A binder for this site must cover an exposed hydrophobic loop while accommodating the lysines and acidic residues around it. Burying greasy surface is usually favourable, but burying a charge without a partner is costly. The target is a MOSC domain-containing protein from Campylobacterales, and the binder is a nanobody of 119 residues.

Target sequence: MKIANVLYVKVGIVTSTKLENSKRKELVSGIKKYPVSKAYLTKTGFIDDFQADLAHHGGENKALFLFSQLTFQKINSHFNNIFDMTNMAYFGENLILSDICEKDICIGDVLKIGETKVQITQPRQPCWKLSVNTNQKEMTKFIFDSGFTGFYAKVLKEGEISQNDEVILEKRTNPNLTIEKLNQLIAFPISDESLVLEALNCKDLGKPFLESLAKKYKLKEKDEQFLSYHE

Starting nanobody: QVQLVESGGGLVQPGGSLRLSCAASGSTSIFDVMGWYRQAPGEQRESVASMTRYGMTYYADSVKGRFTISRDNAKNTVALQMNSLKPEDTAVYYCHAANWYGDTAIQYWGQGTQVTVSS

This is the structural model for those sequences.
Amino acid sequence: MKIANVLYVKVGIVTSTKLENSKRKELVSGIKKYPVSKAYLTKTGFIDDFQADLAHHGGENKALFLFSQLTFQKINSHFNNIFDMTNMAYFGENLILSDICEKDICIGDVLKIGETKVQITQPRQPCWKLSVNTNQKEMTKFIFDSGFTGFYAKVLKEGEISQNDEVILEKRTNPNLTIEKLNQLIAFPISDESLVLEALNCKDLGKPFLESLAKKYKLKEKDEQFLSYHE
Amino acid sequence: QVQLVESGGGLVQPGGSLRLSCAASGSTSIFDVMGWYRQAPGEQRESVASMTRYGMTYYADSVKGRFTISRDNAKNTVALQMNSLKPEDTAVYYCHAANWYGDTAIQYWGQGTQVTVSS
């Protein structure tokens, strides 16, 4: 079933960012991703990304970063429309997709995109680099607290992805574990115990996200302030 | 010290509406999460609805479409609009707030307000 089109394909180019301080100058290498008409996707990411791609640290489970046009627009609206989705990848995205967002994609979904097949592994977990890359100090917290994260995939079949390729959902094994739901679970780990346990037992869920969720779930079990108040 | 004070509970007929409100005192910062839990006699406490400071929400399936959570971050308040109330909604409703610091949390709970739905 077709669920989206690829609006933009973006690949990394190594750049250098100079850190200024009063006593020394340091060069920090970064990855800026720019639109191309097509790119070849390997098990470790787009072939043009692999030389110095800091955004892909985390192995094969993070080989491809997908972002929704709808999610981009919501972030942009909050920040006074300063971001241009046809430009560099402000959020680290390899693909911008039409029509779908975090509520429409599940962990373990198998997507056919151009010549490739990919499997959805986890929400993006925002880090400090988001705020630096967007020059917005609140960006990292905003992404976490809004759930406008984007999502990662691993590569099942290598090949070329081109602009305007169809995105076809071929398989869904975890219909309760949408990216939106996982973002809710990590923000509200004490709210839905059965879904948290389902996520923690999901073999398709990326290990870094699973470990973060497990830590937050254990905090619920050790909430001494709650126990004292209700005794 | 942080205190959460609920208001707006009471007795209402099935199909009726109530609005719960919770005000926080003793905090100078906006909470990462505010929300509502409920507990009926003999049952486990359950999450009803929660909201982050930037508007991500959670609703229990049993209340989805009937209840609406809202926050006023400037006043450190959270409200729960409860429509189309059913006898199954009868419980003590607790205000909840939390701040997350990486993988640690500080949580706060109110004393509760009774909501009774009966004819």
């Amino acid at each position: 079933m077709k669920i989206a089109n690829v609006l933009y394909v973006k690949v990394g180019i190594v750049t250098s960012t100079k850190l200024e301080n009063s006593k020394r100058k340091e060069l920090v290498s970064g990855i800026k991703k720019y639109p191309v008409s097509k790119a070849y996707l390997t098990k470790t990411g787009f072939i043009d990304d692999f030389q110095a791609d800091l955004a892909h640290h985390g192995g094969e489970n993070k080989a491809l970063f997908l972002f929704s046009q709808l999610t981009f627009q919501k972030i942009n609206s909050h920040f006074n429309n300063i971001f241009d989705m046809t430009n560099m990848a402000y959020f680290g995205e390899n693909l911008i997709l039409s029509d779908i967002c975090e509520k429409d994609i599940c962990i373990g979904d198998v997507l056919k995109i151009g010549e490739t097949k990919v499997q959805i592994t986890q929400p993006r977990q925002p880090c400090w680099k988001l705020s630096v890359n967007t020059n917005q100090k609140e960006m990292t917290k905003f992404i976490f607290d809004s759930g406008f994260t984007g999502f990662y995939a691993k590569v099942l079949k290598e090949g070329e992805i081109s602009q305007n390729d169809e995105v076809i959902l071929e398989k869904r094994t975890n219909p309760n574990l949408t990216i939106e739901k996982l973002n809710q679970l990590i923000a509200f780990p004490i709210s839905d115990e059965s879904l948290v346990l389902e996520a923690l037992n999901c073999k398709d869920l990326g290990k870094p996200f699973l470990e973060s969720l497990a830590k937050k779930y254990k905090l619920k079990e050790k909430d001494e302030q709650f126990l004292s108040y209700h005794e | 010290q942080v205190q959460l004070v609920e208001s707006g509970g009471g007795l209402v007929q099935p199909g009726g509406s109530l609005r719960l409100s919770c005000a926080a005192s003793g905090s100078t910062s906006i909470f990462d999460v505010m929300g509502w839990y409920r507990q009926a006699p003999g049952e486990q406490r359950e999450s009803v609805a929660s909201m982050t400071r930037y508007g991500m929400t959670y609703y229990a399936d049993s209340v989805k479409g009937r209840f609406t959570i809202s926050r006023d971050n400037a006043k450190n308040t959270v409200a729960l609009q409860m429509n189309s109330l059913k006898p199954e909604d009868t419980a003590v409703y607790y205000c909840h707030a939390a701040n997350w610091y990486g993988d640690t949390a500080i949580q706060y709970w109110g004393q509760g307000t009774q909501v009774t739905v009966s004819s």

Every structure and every effect on binding described here is computed, with nothing measured. Residues are numbered sequentially along each chain, without an antibody numbering scheme.

At the start, the nanobody's V33, S50, T52, M56 and Y58 gather around the target's loop residue F188. CDR2 also lies against the target helix bearing K141 and D145, while CDR3 reaches toward the target's K215 and L219. Each round makes one or more swaps in the incumbent, the best design so far.

Problem: Could T104->S, in CDR3, weaken the interaction with the target?

Solution: Yes, it is predicted to weaken it, and the starting design stays. Threonine and serine both only graze the target's L219. Farther away, the nanobody's framework W109 loses its packing against the target's F226. The missing methyl group may help position CDR3, but the local contacts do not explain the drop.

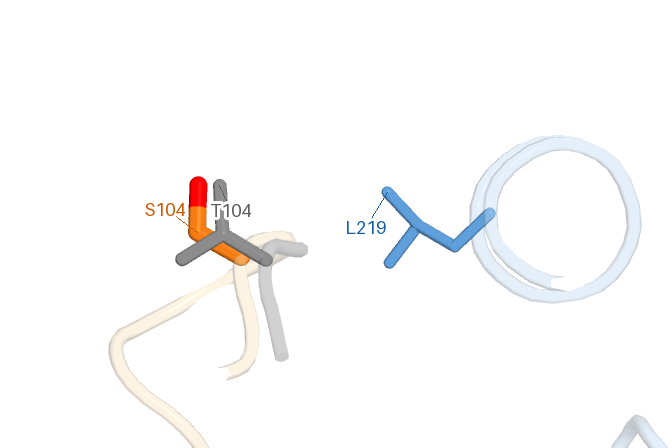
T104->S beside the target's L219, with the old side chain gray, the new one orange and target residues blue. Throughout, dashed lines are the polar contacts of just the one model drawn; the discussion ignores those that don't recur across predictions.

Problem: Is the variant with S50->P, in CDR2, best tagged better, worse or tie?

Solution: Better, by a large predicted margin, and it becomes the incumbent. Both residues rest against the target's F188, but proline offers a compact, nonpolar ring in place of a hydroxyl. Nearby, the nanobody's Y58 trades a hydrogen bond to the target's S191 backbone for one to D192, and gains packing on K181 and Q184. This seems to outweigh the contacts lost between the nanobody's M56 and W100 and the target's A187 and P189, respectively.

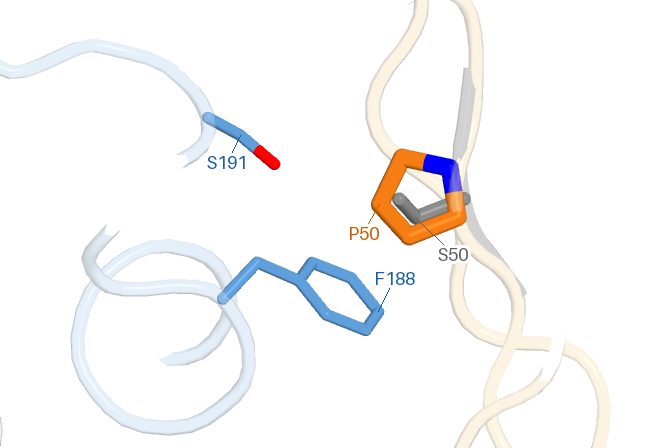
S50->P with the target's F188 and S191.

Problem: Should T52->S, in CDR2, be avoided?

Solution: Not necessarily; it is predicted to be about neutral, so the incumbent keeps T52. Serine preserves the hydrogen bond to the target's D145 backbone and the packing on D145 and F188. The shared hydroxyl probably matters more than threonine's methyl group.

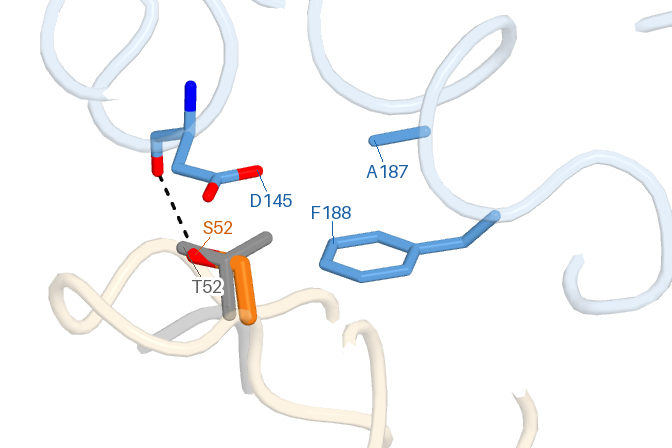
T52->S with the target's D145, A187 and F188.

Problem: Can P50->A and Y54->H, both in CDR2, together be regarded as beneficial for engaging the target?

Solution: No, the pair is predicted to be highly detrimental and is dropped. A50 still touches the target's F188, but the nanobody's Y58 reverts to its starting contacts. The smaller H54 keeps the target's F142 and D145, hydrogen bonding to the latter, but loses tyrosine's packing on H78, K141 and S146 and its hydrogen bond to E138. Either swap could be responsible.

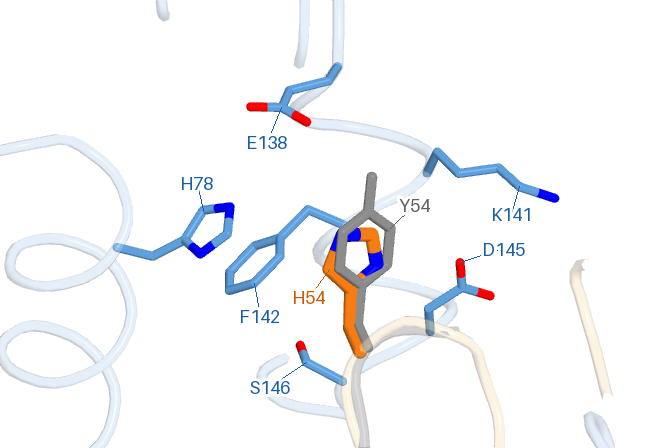
Y54->H with the target's H78, E138, K141, F142, D145 and S146.

Problem: With Y58->D in CDR2 and Q107->L in CDR3, is the variant a stronger or weaker binder than the incumbent?

Solution: Much weaker, by prediction, so neither swap is kept. D58 forms a salt bridge with the target's K181 and a hydrogen bond to S191, but gives up tyrosine's packing on K181, S191 and D192 and its hydrogen bond to D192. The nanobody's S47 also loses its hydrogen bond to S191. L107 presses a nonpolar group against the target's acidic D223, which glutamine only brushed. An exposed salt bridge may be poor payment for an aromatic ring, though the two swaps cannot be separated.

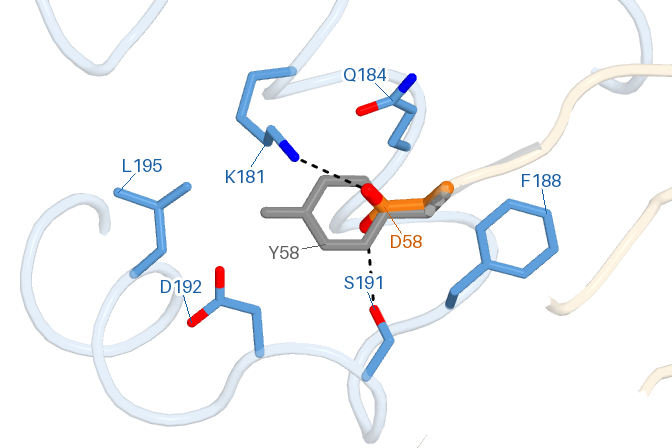
Y58->D with the target's K181, Q184, F188, S191, D192 and L195.

Problem: Does A98->L, in CDR3, favour binding or disfavour it?

Solution: It favours predicted binding, and L98 joins P50 in the incumbent. Neither alanine nor leucine makes lasting contact with the target. The nanobody's W100 regains its packing on the target's P189, while its Y54 loses the hydrogen bond to E138. Leucine may act indirectly, supporting CDR3 so that the tryptophan sits better.

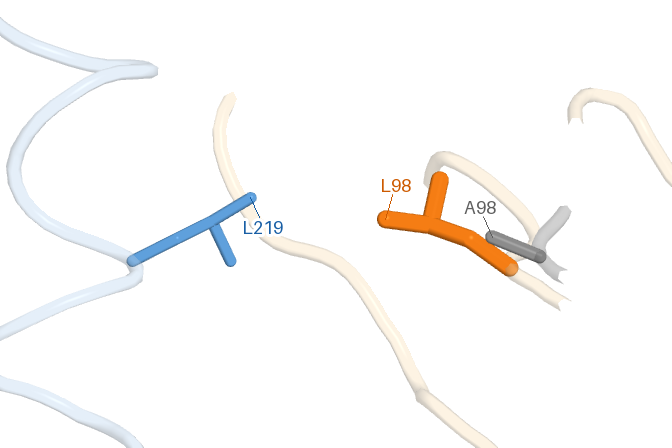
A98->L with the target's L219.

Problem: Could P50->S weaken the interaction now that L98 is present?

Solution: Yes, it likely weakens it in the models, and proline stays. Serine still meets the target's F188, but the nanobody's Y58 leaves K181, Q184 and its hydrogen bond with D192, bonding to the S191 backbone again. This reversal supports the inference that proline helps seat Y58.

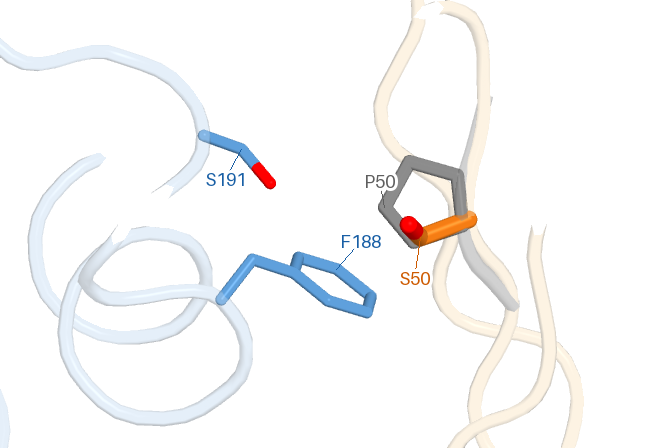
P50->S with the target's F188 and S191.

Problem: Which tag suits the P50->K variant: better, worse or tie?

Solution: Worse, with a large predicted loss, and it is discarded. Proline lies against the target's F188, whereas the lysine variant yields no reliable binding arrangement, so its contacts are unknown. A long, charged side chain is plausibly hard to bury beside that aromatic ring.

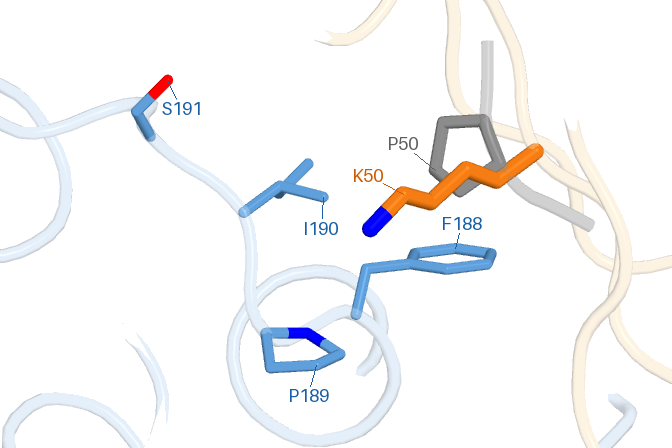
P50->K with the target's F188, P189, I190 and S191.

Problem: Should P50->L be avoided?

Solution: Yes, predicted binding drops sharply, and the incumbent stands. Leucine also packs against the target's F188, yet the nanobody's Y58 loses its packing on K181 and Q184, and its S47 switches from the target's S191 side chain to the backbone. Hydrophobicity alone seems insufficient; proline's small size and rigidity probably count too.

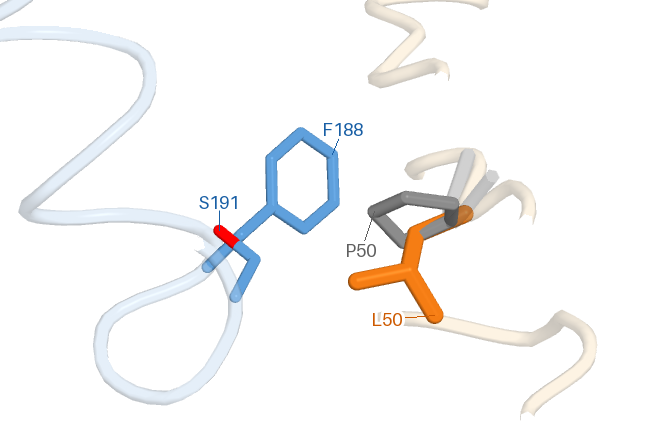
P50->L with the target's F188 and S191.

Problem: Can Y108->P, at the end of CDR3, be regarded as beneficial?

Solution: No, it is modelled as strongly detrimental and is left behind. Neither residue holds a steady contact with the target, but the whole nanobody shifts. Its Y58 comes off the target's F188, its W100 exchanges P189 and K216 for F144, and its D61 approaches the like-charged D192. Proline lacks a backbone NH and may distort the base of CDR3.

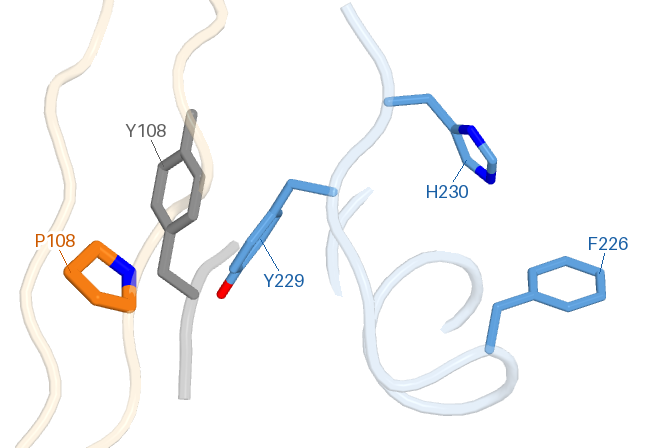
Y108->P with the target's F226, Y229 and H230.

Problem: Is the variant with V33->M, in CDR1, a stronger or weaker binder than the incumbent?

Solution: Far weaker, as computed, so valine remains. V33 packs against the target's F188, but with methionine the complex cannot be placed with confidence. The longer side chain may not fit among the residues already surrounding that ring.

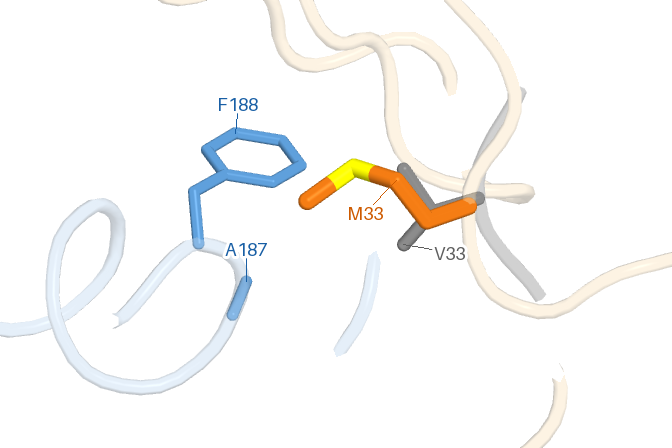
V33->M laid onto the earlier design's pose, with the target's A187 and F188.

Problem: Does W100->S, in CDR3, favour binding or disfavour it?

Solution: It is predicted to disfavour it heavily, and tryptophan is retained. W100 spans the target's loop residue P189 and helix residue K216, while serine keeps no stable contact. The nanobody's D103 also loses its packing on the target's K215. A broad ring seems suited to covering a proline and the hydrocarbon stem of a lysine.

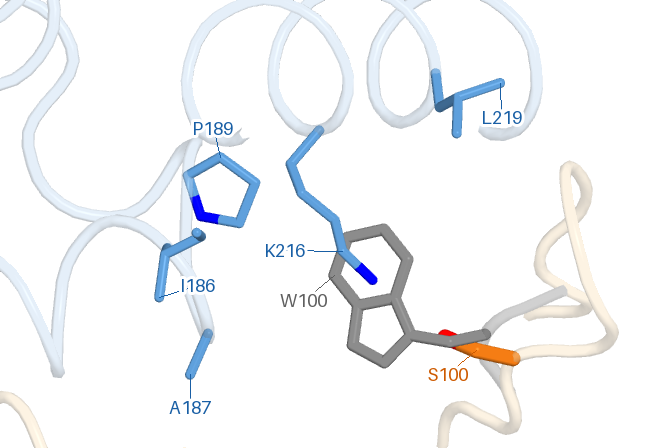
W100->S with the target's I186, A187, P189, K216 and L219.

Problem: Could Y54->W, in CDR2, weaken the interaction?

Solution: Unlikely; predicted binding stays similar, and the incumbent keeps Y54. Tryptophan preserves packing on the target's H78, F142 and D145 but lets go of K141. Elsewhere, the nanobody's D103 moves its salt bridge from the target's K215 to K216, and its Q107 gains contact with L219. Either large aromatic appears able to cover this patch.

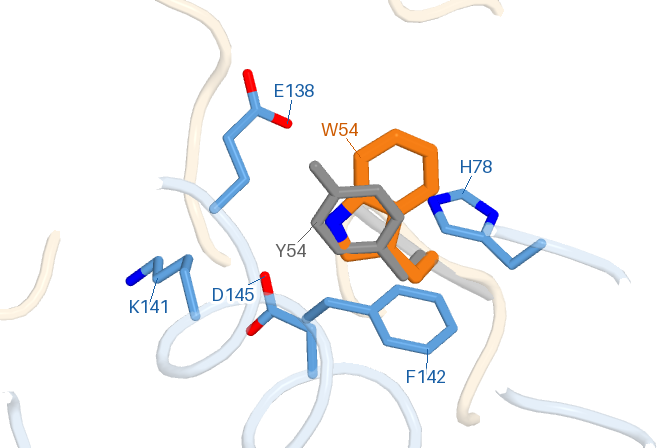
Y54->W with the target's H78, E138, K141, F142 and D145.

Problem: Does the V33->F variant earn a tag of better, worse or tie?

Solution: Worse, by a wide computed margin, and it is set aside. Valine's contact with the target's F188 gives way to a model with no dependable placement. Methionine and phenylalanine are both hydrophobic and larger than valine, so crowding is the likely common cause.

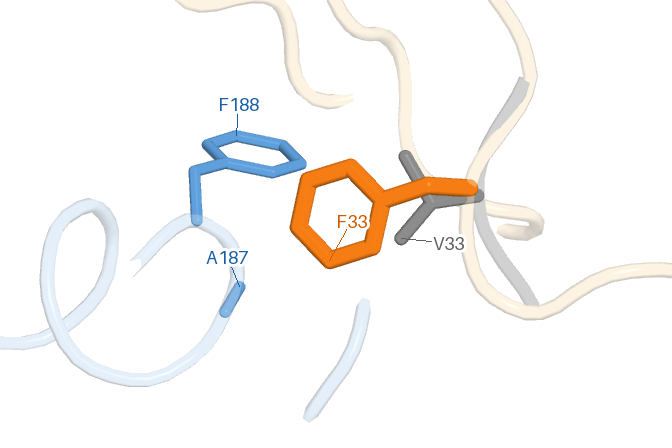
V33->F laid onto the earlier design's pose, with the target's A187 and F188.

Problem: Should R53->W, in CDR2, be avoided?

Solution: Yes, predicted binding falls steeply, and the swap is dropped. Arginine sits near the target's like-charged K141, but packs against it and D145, forming a salt bridge with the latter. Tryptophan keeps only the K141 packing. Losing the link to D145 with nothing in its place may be the cost, even though the nanobody's Y54 regains its hydrogen bond to E138.

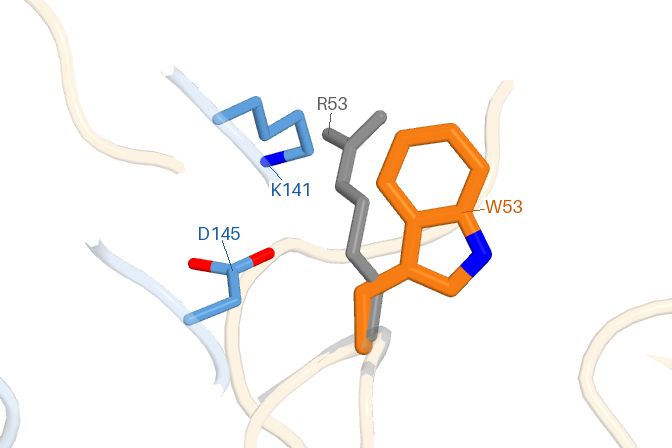
R53->W with the target's K141 and D145.

Problem: Can R53->Y in CDR2 and G102->E in CDR3 together be regarded as beneficial?

Solution: Yes, the pair is predicted to be beneficial, and both enter the incumbent. Y53 packs on the target's K141 without arginine's repulsion, and a backbone hydrogen bond to D145 replaces the salt bridge. Where glycine had no steady contact, E102 makes a backbone hydrogen bond to the target's K215 and brings negative charge near a lysine-rich helix. The nanobody's Y54 also bonds to E138 again. Neither swap is tested alone, so the credit cannot be divided.

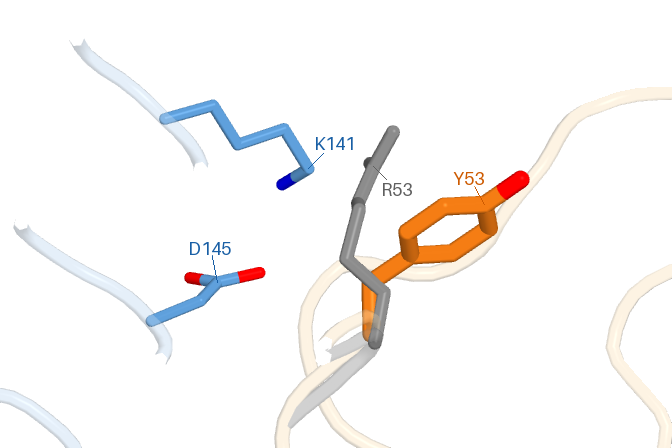
R53->Y with the target's K141 and D145.

Problem: Is the variant with A105->G, in CDR3, a stronger or weaker binder than the incumbent?

Solution: Considerably weaker in the prediction, so alanine stays. A105 just skims the target's L219, and glycine just skims D223. The nanobody's distant Y53 loses its backbone hydrogen bond to the target's D145. Glycine may loosen CDR3, but the contacts do not account for so large a loss.

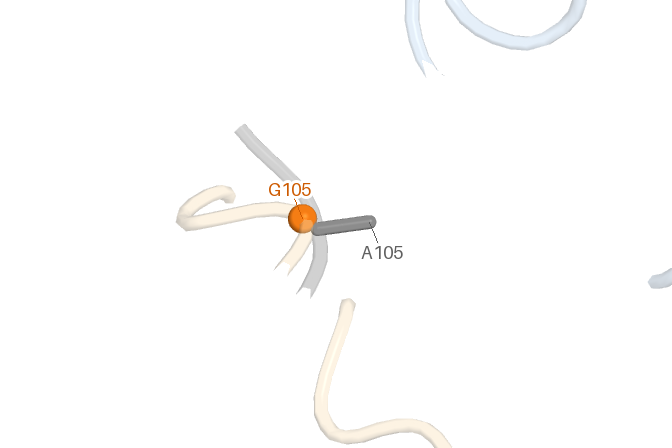
A105->G, with no target residue close enough to be drawn.

The best design overall carries S50->P, R53->Y, A98->L and G102->E. It is predicted to bind far better than the start, with a confidently modelled interface.

Final nanobody: QVQLVESGGGLVQPGGSLRLSCAASGSTSIFDVMGWYRQAPGEQRESVAPMTYYGMTYYADSVKGRFTISRDNAKNTVALQMNSLKPEDTAVYYCHALNWYEDTAIQYWGQGTQVTVSS

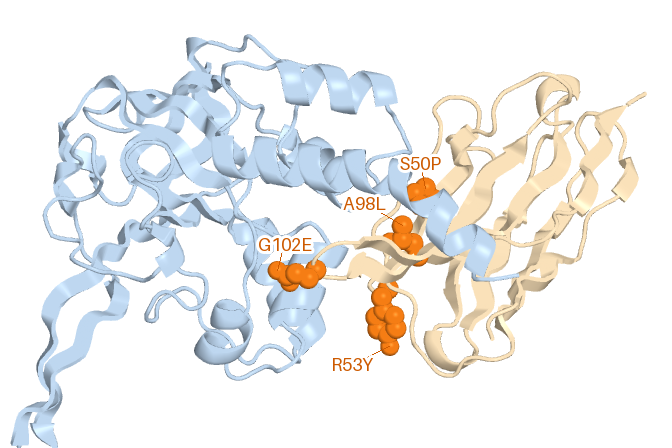
The final complex, with the target pale blue, the nanobody pale orange and the side chains that differ from the start as orange spheres.

For this target, the predictions favour a close fit around its F188: a small valine at nanobody position 33, proline at 50, and threonine or serine at 52. They favour keeping the nanobody's Y58 across the target's K181, Q184 and D192, although its replacement is tested only alongside another swap. On the helix bearing the target's K141 and D145, they favour tyrosine or tryptophan at position 54 and a residue at 53 that keeps a polar link to D145.

In CDR3, the models prefer W100 against the target's P189 and K216, with leucine at 98 and with E102 accompanying Y53. They disfavour larger side chains at 33, serine, leucine or lysine at 50, tryptophan at 53 and serine at 100. They also favour leaving the nanobody's T104, A105 and Y108 in place, since residues that scarcely touch the target may still shape the loop that does.